# Fitting a helical minibinder to a DHFR domain surface

How can a small helical protein cover exposed hydrophobic side chains while accommodating the charges around them? This site, on a DHFR domain-containing protein from a marine metagenome, spreads leucines, prolines and aromatic rings across strands and loops, among aspartate, lysine and arginine residues. Shielding nonpolar surface from water is generally favorable, whereas burying a charge without a partner is costly.

Target sequence: MIAAITLDGFIARSSKDKMEWSLDQHLFKQQTTNHTVFVGSTTAKLLNSLLPNRNLVVVNRNSNPKTLLSSVEEGVCFVAGGARTNLLFFEEITDMFLTPHPLFFKKGLSLFHGGPKKIETKLNKRLRVDSVKDLYQYQYTVK

Starting 74-residue minibinder: MLFFFFFLLDGLDEKQLEQLYADIISYAVKSYKMTLDEILKKFEEYVKENGDPKIAKKHLRIFKRVLKKKKKEQ

In silico complex, binder last:
Amino acid sequence: MIAAITLDGFIARSSKDKMEWSLDQHLFKQQTTNHTVFVGSTTAKLLNSLLPNRNLVVVNRNSNPKTLLSSVEEGVCFVAGGARTNLLFFEEITDMFLTPHPLFFKKGLSLFHGGPKKIETKLNKRLRVDSVKDLYQYQYTVK
Amino acid sequence: MLFFFFFLLDGLDEKQLEQLYADIISYAVKSYKMTLDEILKKFEEYVKENGDPKIAKKHLRIFKRVLKKKKKEQ
Repeated sequence: MIAAITLDGFIARSSKDKMEWSLDQHLFKQQTTNHTVFVGSTTAKLLNSLLPNRNLVVVNRNSNPKTLLSSVEEGVCFVAGGARTNLLFFEEITDMFLTPHPLFFKKGLSLFHGGPKKIETKLNKRLRVDSVKDLYQYQYTVK
Repeated sequence: MLFFFFFLLDGLDEKQLEQLYADIISYAVKSYKMTLDEILKKFEEYVKENGDPKIAKKHLRIFKRVLKKKKKEQ
């Protein structure tokens, strides 16, 4: 999965958030190019005009993650939110690419829609997103 | 909410956690033009309102250590 996240664990202020606060959009576009990307309908509307050259698959609560993943021929695909979509795919997520921002929303949409409280992870890589801004993406493997 | 974020940080050892806080502080200064005192105040308020006291105390101690290093570099 891939997400911009606040220090207090939110990926959006609300379902209507335009995401202007996220500064990793260029890295997101680069990393997802030529890959299948699973998104919810709200996220798809936000991203649809911005993301050519990838297989954008819109999912809903009735979608089966295992069935969708079995139809993907390449080995790498992304789950790019929102919170309900991240939760839907939770058991299938092998890696988390998270870009922390120095923000505290106090309320909003959490990474997994208030789902699992404990995830065992290991940090694999700290990737510089933008050297001018000292922004880093933290890439975790889910154990 | 606080548990979820700190839960992800539990995959980091103390050295990795210091690096993450250093990255966040540097980004807040450069992109959001925050002072170190403003950053500490926001982090303290967040930790007080949203944390298990034992976990919060650990993270606050580490955050303050990173801030002290940044003040000396200025």

All structures and effects on binding here are computed from predicted interfaces, not measured. Each candidate is built from and compared with the parent sequence, the best design so far. Target residues are always labeled as such; all others belong to the binder.

## 1. Leu12Met + Tyr27Arg

This pair is expected to reduce affinity. In the parent sequence, loop residue Leu12 touches target Leu123 and Tyr140, while Tyr27 in helix 2 covers a patch including target Leu23, Pro102 and Leu135. The candidate cannot be placed reliably on the target, so its new contacts are unknown. A charge may suit that largely nonpolar patch poorly, but neither substitution is isolated.

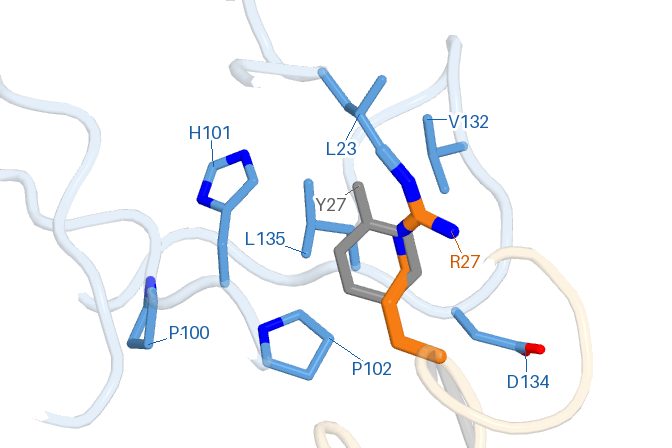
Tyr27Arg, with the old side chain gray, the new one orange, and target residues including Leu23, Pro102 and Leu135 blue. Throughout, dashed lines are the polar contacts of just the one model drawn; the text follows the consensus of the predictions, so the two can differ.

## 2. Leu20Phe

Predicted affinity is higher with Leu20Phe. From helix 2, leucine reaches only target Tyr138, whereas phenylalanine also meets target Leu7 and Pro100. The broad ring probably fills this hydrophobic space more completely. Elsewhere, Tyr32 gains a hydrogen bond to the backbone of target Trp21, although Leu12 loses touch with target Tyr140. This candidate becomes the parent sequence.

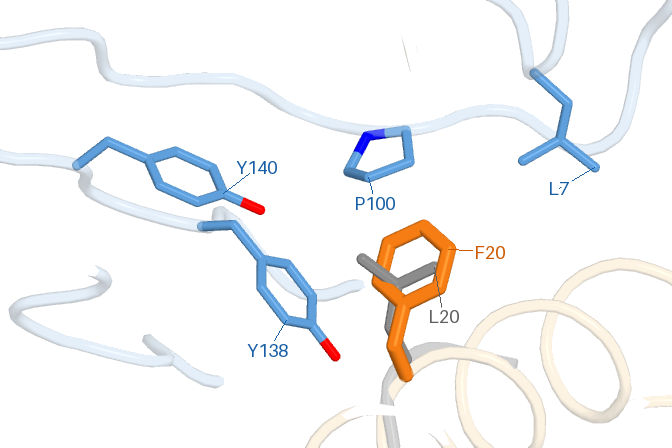
Leu20Phe with target Leu7, Pro100, Tyr138 and Tyr140.

## 3. Glu44Lys

Glu44Lys is predicted to be harmless, with no real gain. Neither side chain at this helix 3 position makes lasting contact with the target, which probably explains why reversing the charge matters so little. The parent sequence keeps glutamate.

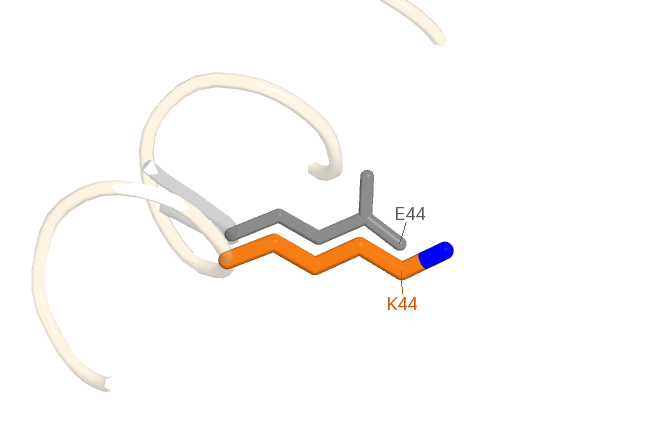
Glu44Lys, with no target residue near enough to be drawn.

## 4. Tyr27Val + Tyr46Phe

Together these substitutions are expected to enhance affinity. Val27 gives up tyrosine's hydrogen bond to target His101 and its reach to target Leu23, but stays against target Pro102 and Leu135. In helix 3, Phe46 retains contact with target Asp8 and Phe104, and nearby Phe43 now settles against target Leu7 and Phe104. Trimming the tyrosines may let the helices seat better, though the credit cannot be divided. Both substitutions are carried forward.

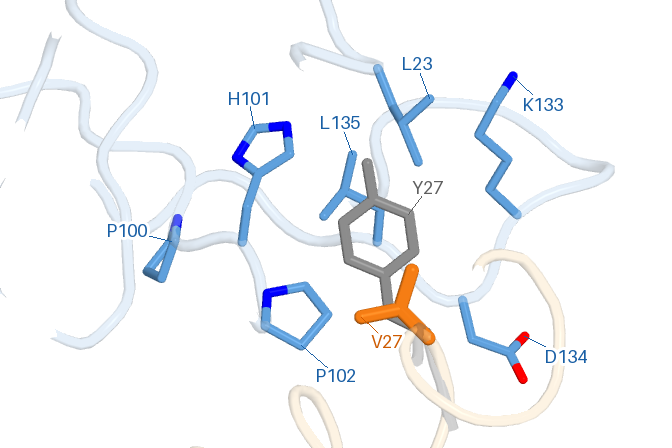
Tyr27Val with target residues including Leu23, His101, Pro102 and Leu135.

## 5. Lys30His

Predicted affinity is essentially unchanged by Lys30His, which is not kept. Lys30 in helix 2 forms a salt bridge with target Asp134 but also lies near the positive target Arg128. Histidine leaves both and rests against target Lys133. Losing an attraction and a repulsion together may roughly cancel.

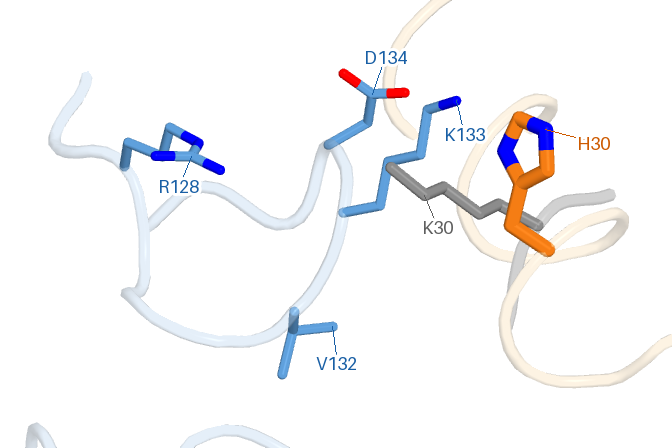
Lys30His with target Arg128, Val132, Lys133 and Asp134.

## 6. Ala28Arg + Phe46Ala

This candidate is predicted to bind far worse. Arg28 in helix 2 keeps alanine's contact with target Pro102 and adds a hydrogen bond to its backbone. Ala46 still touches target Phe104 but no longer reaches target Asp8. Meanwhile, Phe43 loses its hydrophobic contacts and Tyr32 its hydrogen bond. The Phe46 ring may support its neighbor Phe43, although the bulky arginine could also disturb the fit.

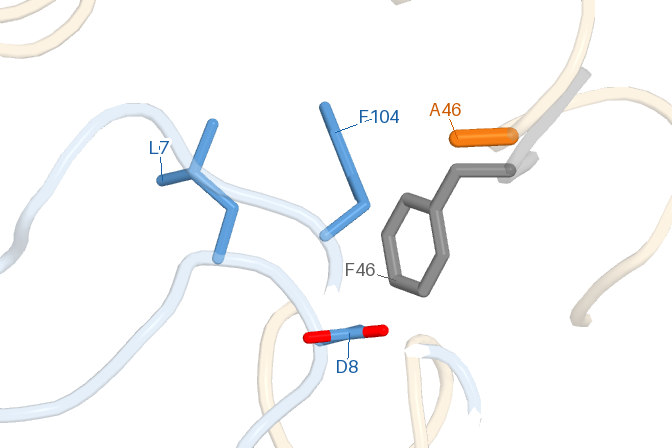
Phe46Ala with target Leu7, Asp8 and Phe104.

## 7. Ile24Val + Phe43Asn

The combination is predicted to be harmful. Ile24 in helix 2 spans target Leu7, Pro100 and Pro102, while the shorter valine reaches only the leucine. Asn43 merely grazes target Phe104, where phenylalanine engages both that ring and target Leu7. Each substitution withdraws nonpolar surface, so either or both could account for the loss.

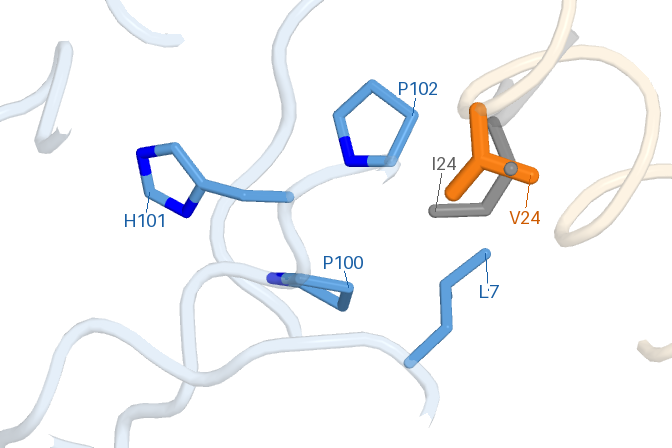
Ile24Val with target Leu7, Pro100, His101 and Pro102.

## 8. Leu2Asn + Leu12Met + Val27Ala + Ile39Leu

These substitutions are predicted to be helpful as a group. Asn2, in a loop, donates a hydrogen bond to the backbone of target Asp8, where leucine has no stable partner. The flexible Met12 trades target Leu123 for target Tyr138 and Tyr140, and Leu8 also gains contact with target Tyr140. Ala27 retains only target Pro102, while position 39 in helix 3 stays marginal, brushing target Phe104 instead of target Pro102.

Methionine often sits well against aromatic rings, making it one plausible contributor, but no substitution is tested alone. All four enter the parent sequence.

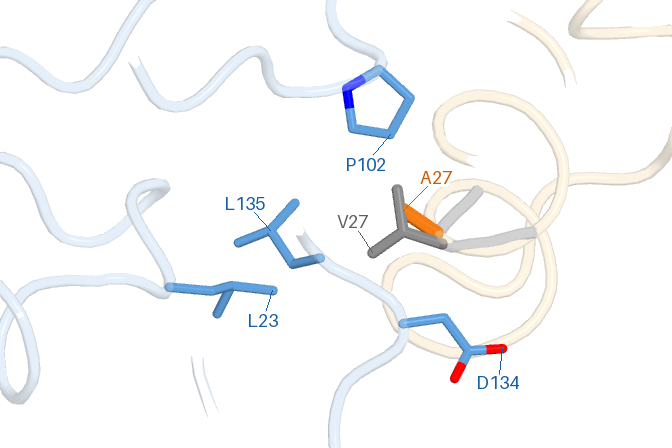
Val27Ala with target Leu23, Pro102, Asp134 and Leu135.

## 9. Gln19His + Ala27Ile

Predicted affinity is much lower for this pair. In helix 2, His19 scarcely reaches target Arg126, against which glutamine rests. Ile27 adds contact with target Asp134 and Leu135, yet Asp23 loses its hydrogen bond to target Tyr138. Extra bulk might shift the helix, but valine makes the same contacts in candidate 4, and His19 could be responsible instead. The contacts do not fully explain so large a drop.

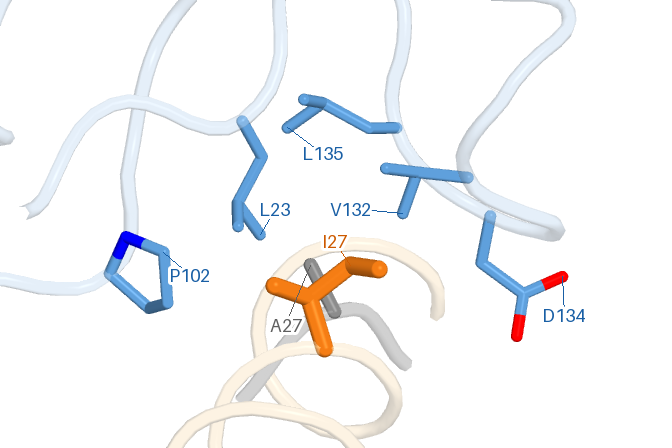
Ala27Ile with target residues including Pro102, Asp134 and Leu135.

## 10. Ile24Thr + Ser26His

This candidate is predicted to bind worse. Thr24 keeps target Leu7 but loses target Pro100 and Pro102, just as valine does. His26, also in helix 2, preserves serine's hydrogen bond to target Asp134, although the Lys30 salt bridge to that residue disappears. The parallel with candidate 7 suggests that isoleucine's nonpolar reach matters, though neither candidate isolates it.

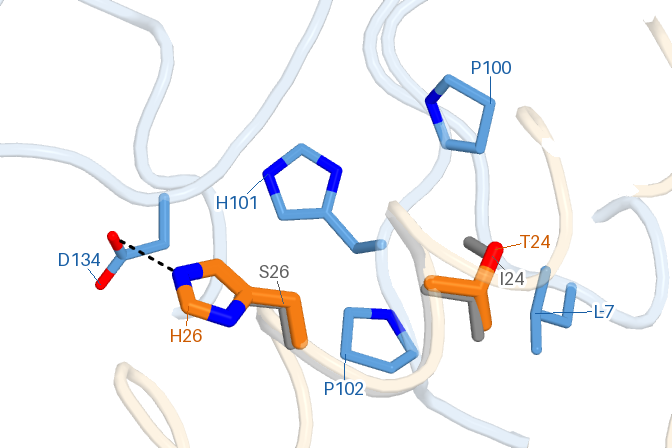
Ile24Thr + Ser26His with target residues including Leu7, Pro100, Pro102 and Asp134.

## 11. Lys30Arg + Tyr32Phe

Little change in affinity is expected here, and the parent sequence stays. Arg30 maintains the salt bridge to target Asp134. Phe32 cannot hydrogen bond to the backbone of target Trp21, but it keeps target Leu23, Pro102 and Leu103 covered and adds target His101. The ring therefore seems more important than its hydroxyl.

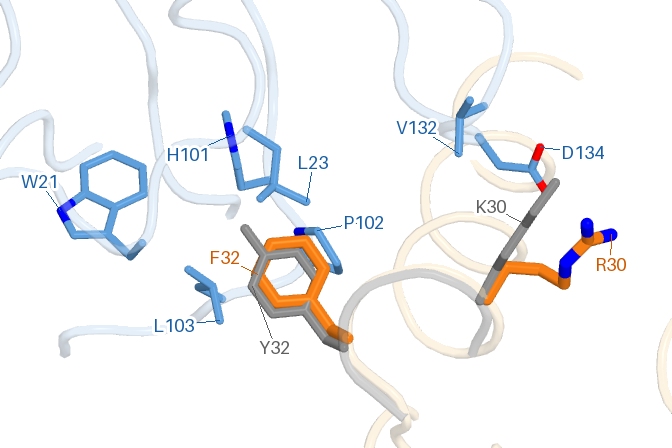
Lys30Arg + Tyr32Phe with target residues including Trp21, Leu23, Pro102 and Asp134.

## 12. Met34Trp

Met34Trp is predicted to be neutral and is not retained. The loop methionine only skims target Pro102, whereas tryptophan donates a hydrogen bond to its backbone. Such a bond may yield little because both partners could otherwise bond to water.

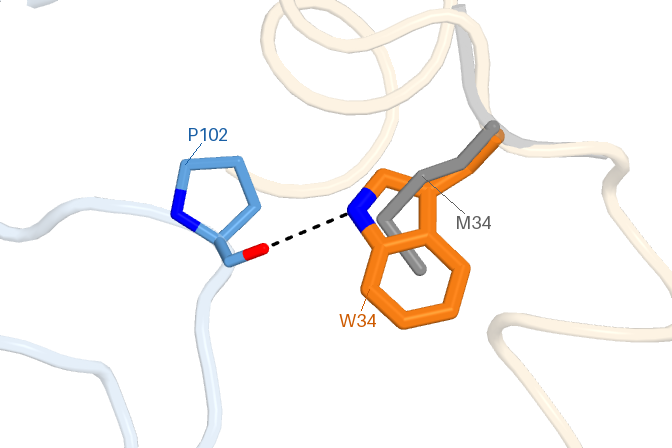
Met34Trp with target Pro102.

## 13. Phe3Tyr + Phe7Gln + Gln19Asn + Ala27Gln

This set is expected to reduce affinity. In helix 1, Tyr3 picks up a faint contact with target Pro116, and Gln7 exchanges the ring's contact with target Lys118 and Ile119 for a hydrogen bond to the latter's backbone. Asn19 largely withdraws from target Arg126, while Gln27 extends to target Leu135. As in candidate 9, changing positions 19 and 27 accompanies loss of the bond between Asp23 and target Tyr138, suggesting a shared cause.

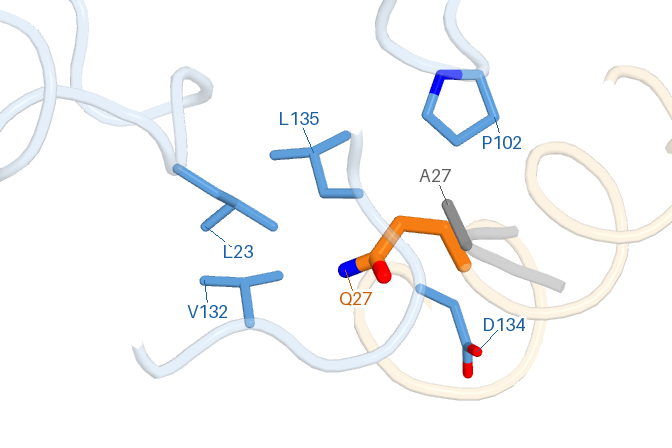
Ala27Gln with target residues including Leu23, Pro102 and Leu135.

## 14. Phe3Ile + Gln19Glu + Tyr32Ile + Glu45Lys

Predicted affinity is lower with these substitutions. Position 3 remains without a steady partner, and Glu19 gains a salt bridge to target Arg126. However, Ile32 loses contact with target Leu23 and the hydrogen bond to target Trp21. In helix 3, Lys45 replaces a salt bridge to target Lys106 with neighboring positive charges. That repulsion, the missing ring, or both probably outweigh the new ion pair.

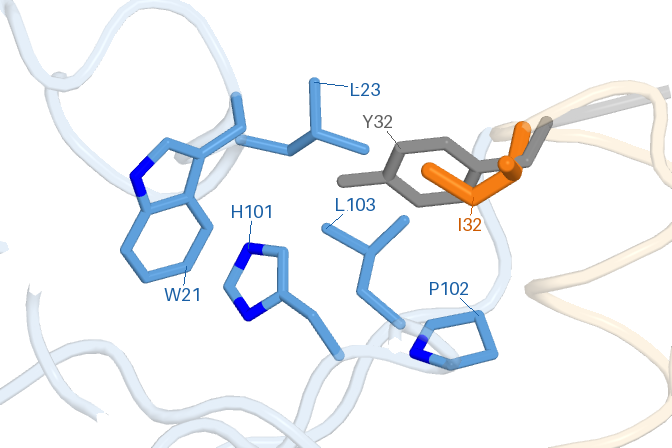
Tyr32Ile with target residues including Trp21, Leu23, Pro102 and Leu103.

## 15. Phe3Tyr + Leu8Phe + Ser26Lys + Leu39Trp

The group is predicted to be harmful, despite broader contact. Tyr3 meets target Lys117, and Phe8 in helix 1 extends beyond target Tyr140 to target Leu98, Pro100 and Tyr138. Trp39 turns a marginal position into one touching target Leu7, Pro102 and Phe104. Lys26 replaces serine's hydrogen bond to target Asp134 with a salt bridge, while Lys30 loses its own. These contacts do not readily explain the result, though the larger side chains may introduce strain.

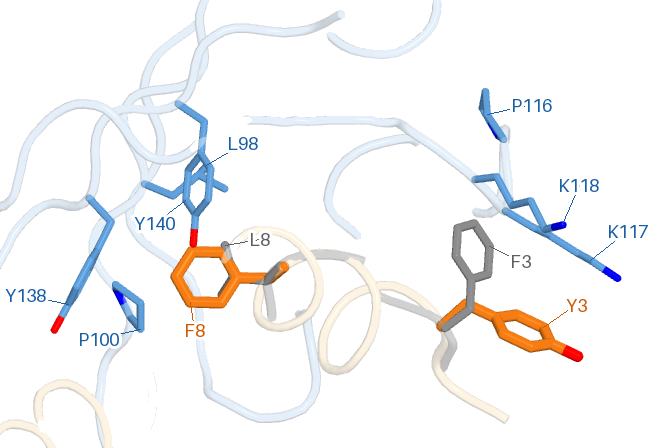
Phe3Tyr + Leu8Phe with target residues including Leu98, Pro100, Lys117, Tyr138 and Tyr140.

## 16. Phe4Ile + Phe7Gln + Lys30His + Tyr32Phe

This candidate is predicted to bind about as well as the parent sequence, which is retained. Ile4 in helix 1 preserves contact with target Leu111, while Gln7 only brushes the target stretch from Pro116 to Ile119. His30 touches target Asp134 without a salt bridge, and Phe32 again covers its hydrophobic patch. Phe43 loses target Leu7 at no evident net cost. Tolerance of Phe7Gln here suggests that it does not alone explain candidate 13.

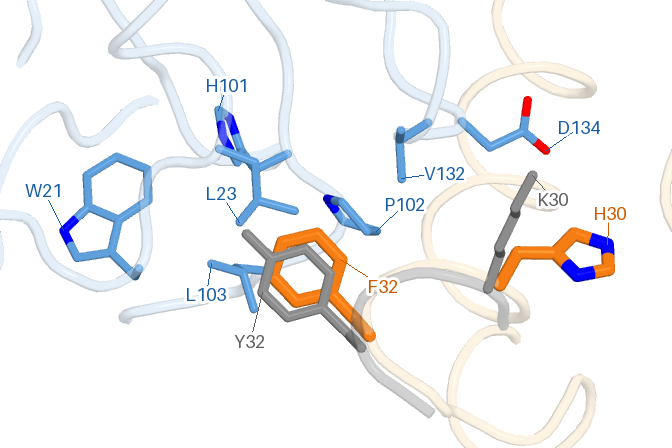
Lys30His + Tyr32Phe with target residues including Leu23, His101, Pro102 and Asp134.

## What the predictions favor

Candidate 8 is the best overall and is predicted to bind far better than the starting design. It carries Leu2Asn + Leu12Met + Leu20Phe + Tyr27Ala + Ile39Leu + Tyr46Phe, and its interface is modeled with confidence.

Final sequence: MNFFFFFLLDGMDEKQLEQFYADIISAAVKSYKMTLDELLKKFEEFVKENGDPKIAKKHLRIFKRVLKKKKKEQ

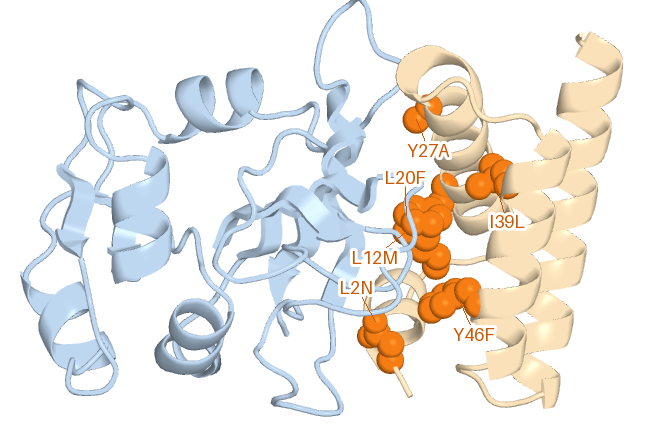
The final complex, with the target pale blue, the binder pale orange, and side chains that differ from the start as orange spheres.

The predictions favor hydrophobic coverage of target Leu7, Pro100, Pro102, Phe104 and Tyr138. Phenylalanine at position 20 has the clearest support, since it is tested alone. Combined substitutions point to isoleucine at 24, aromatic rings at 32, 43 and 46, and a small residue at 27. The best design also places Ala28 against target Pro102 and Met12 against target Tyr138 and Tyr140.

Around this core, the favored arrangement keeps Asp23 paired with target Arg126 and Tyr138, Gln19 beside target Arg126, Ser26 bonded to target Asp134, and Glu45 opposite target Lys106. Positions 30, 34 and 44 tolerate the replacements tried. The predictions argue against shrinking the central hydrophobic side chains or making them polar, placing a positive charge beside target Lys106, and adding bulk at 27, 28 or 39 simply to touch more of the target.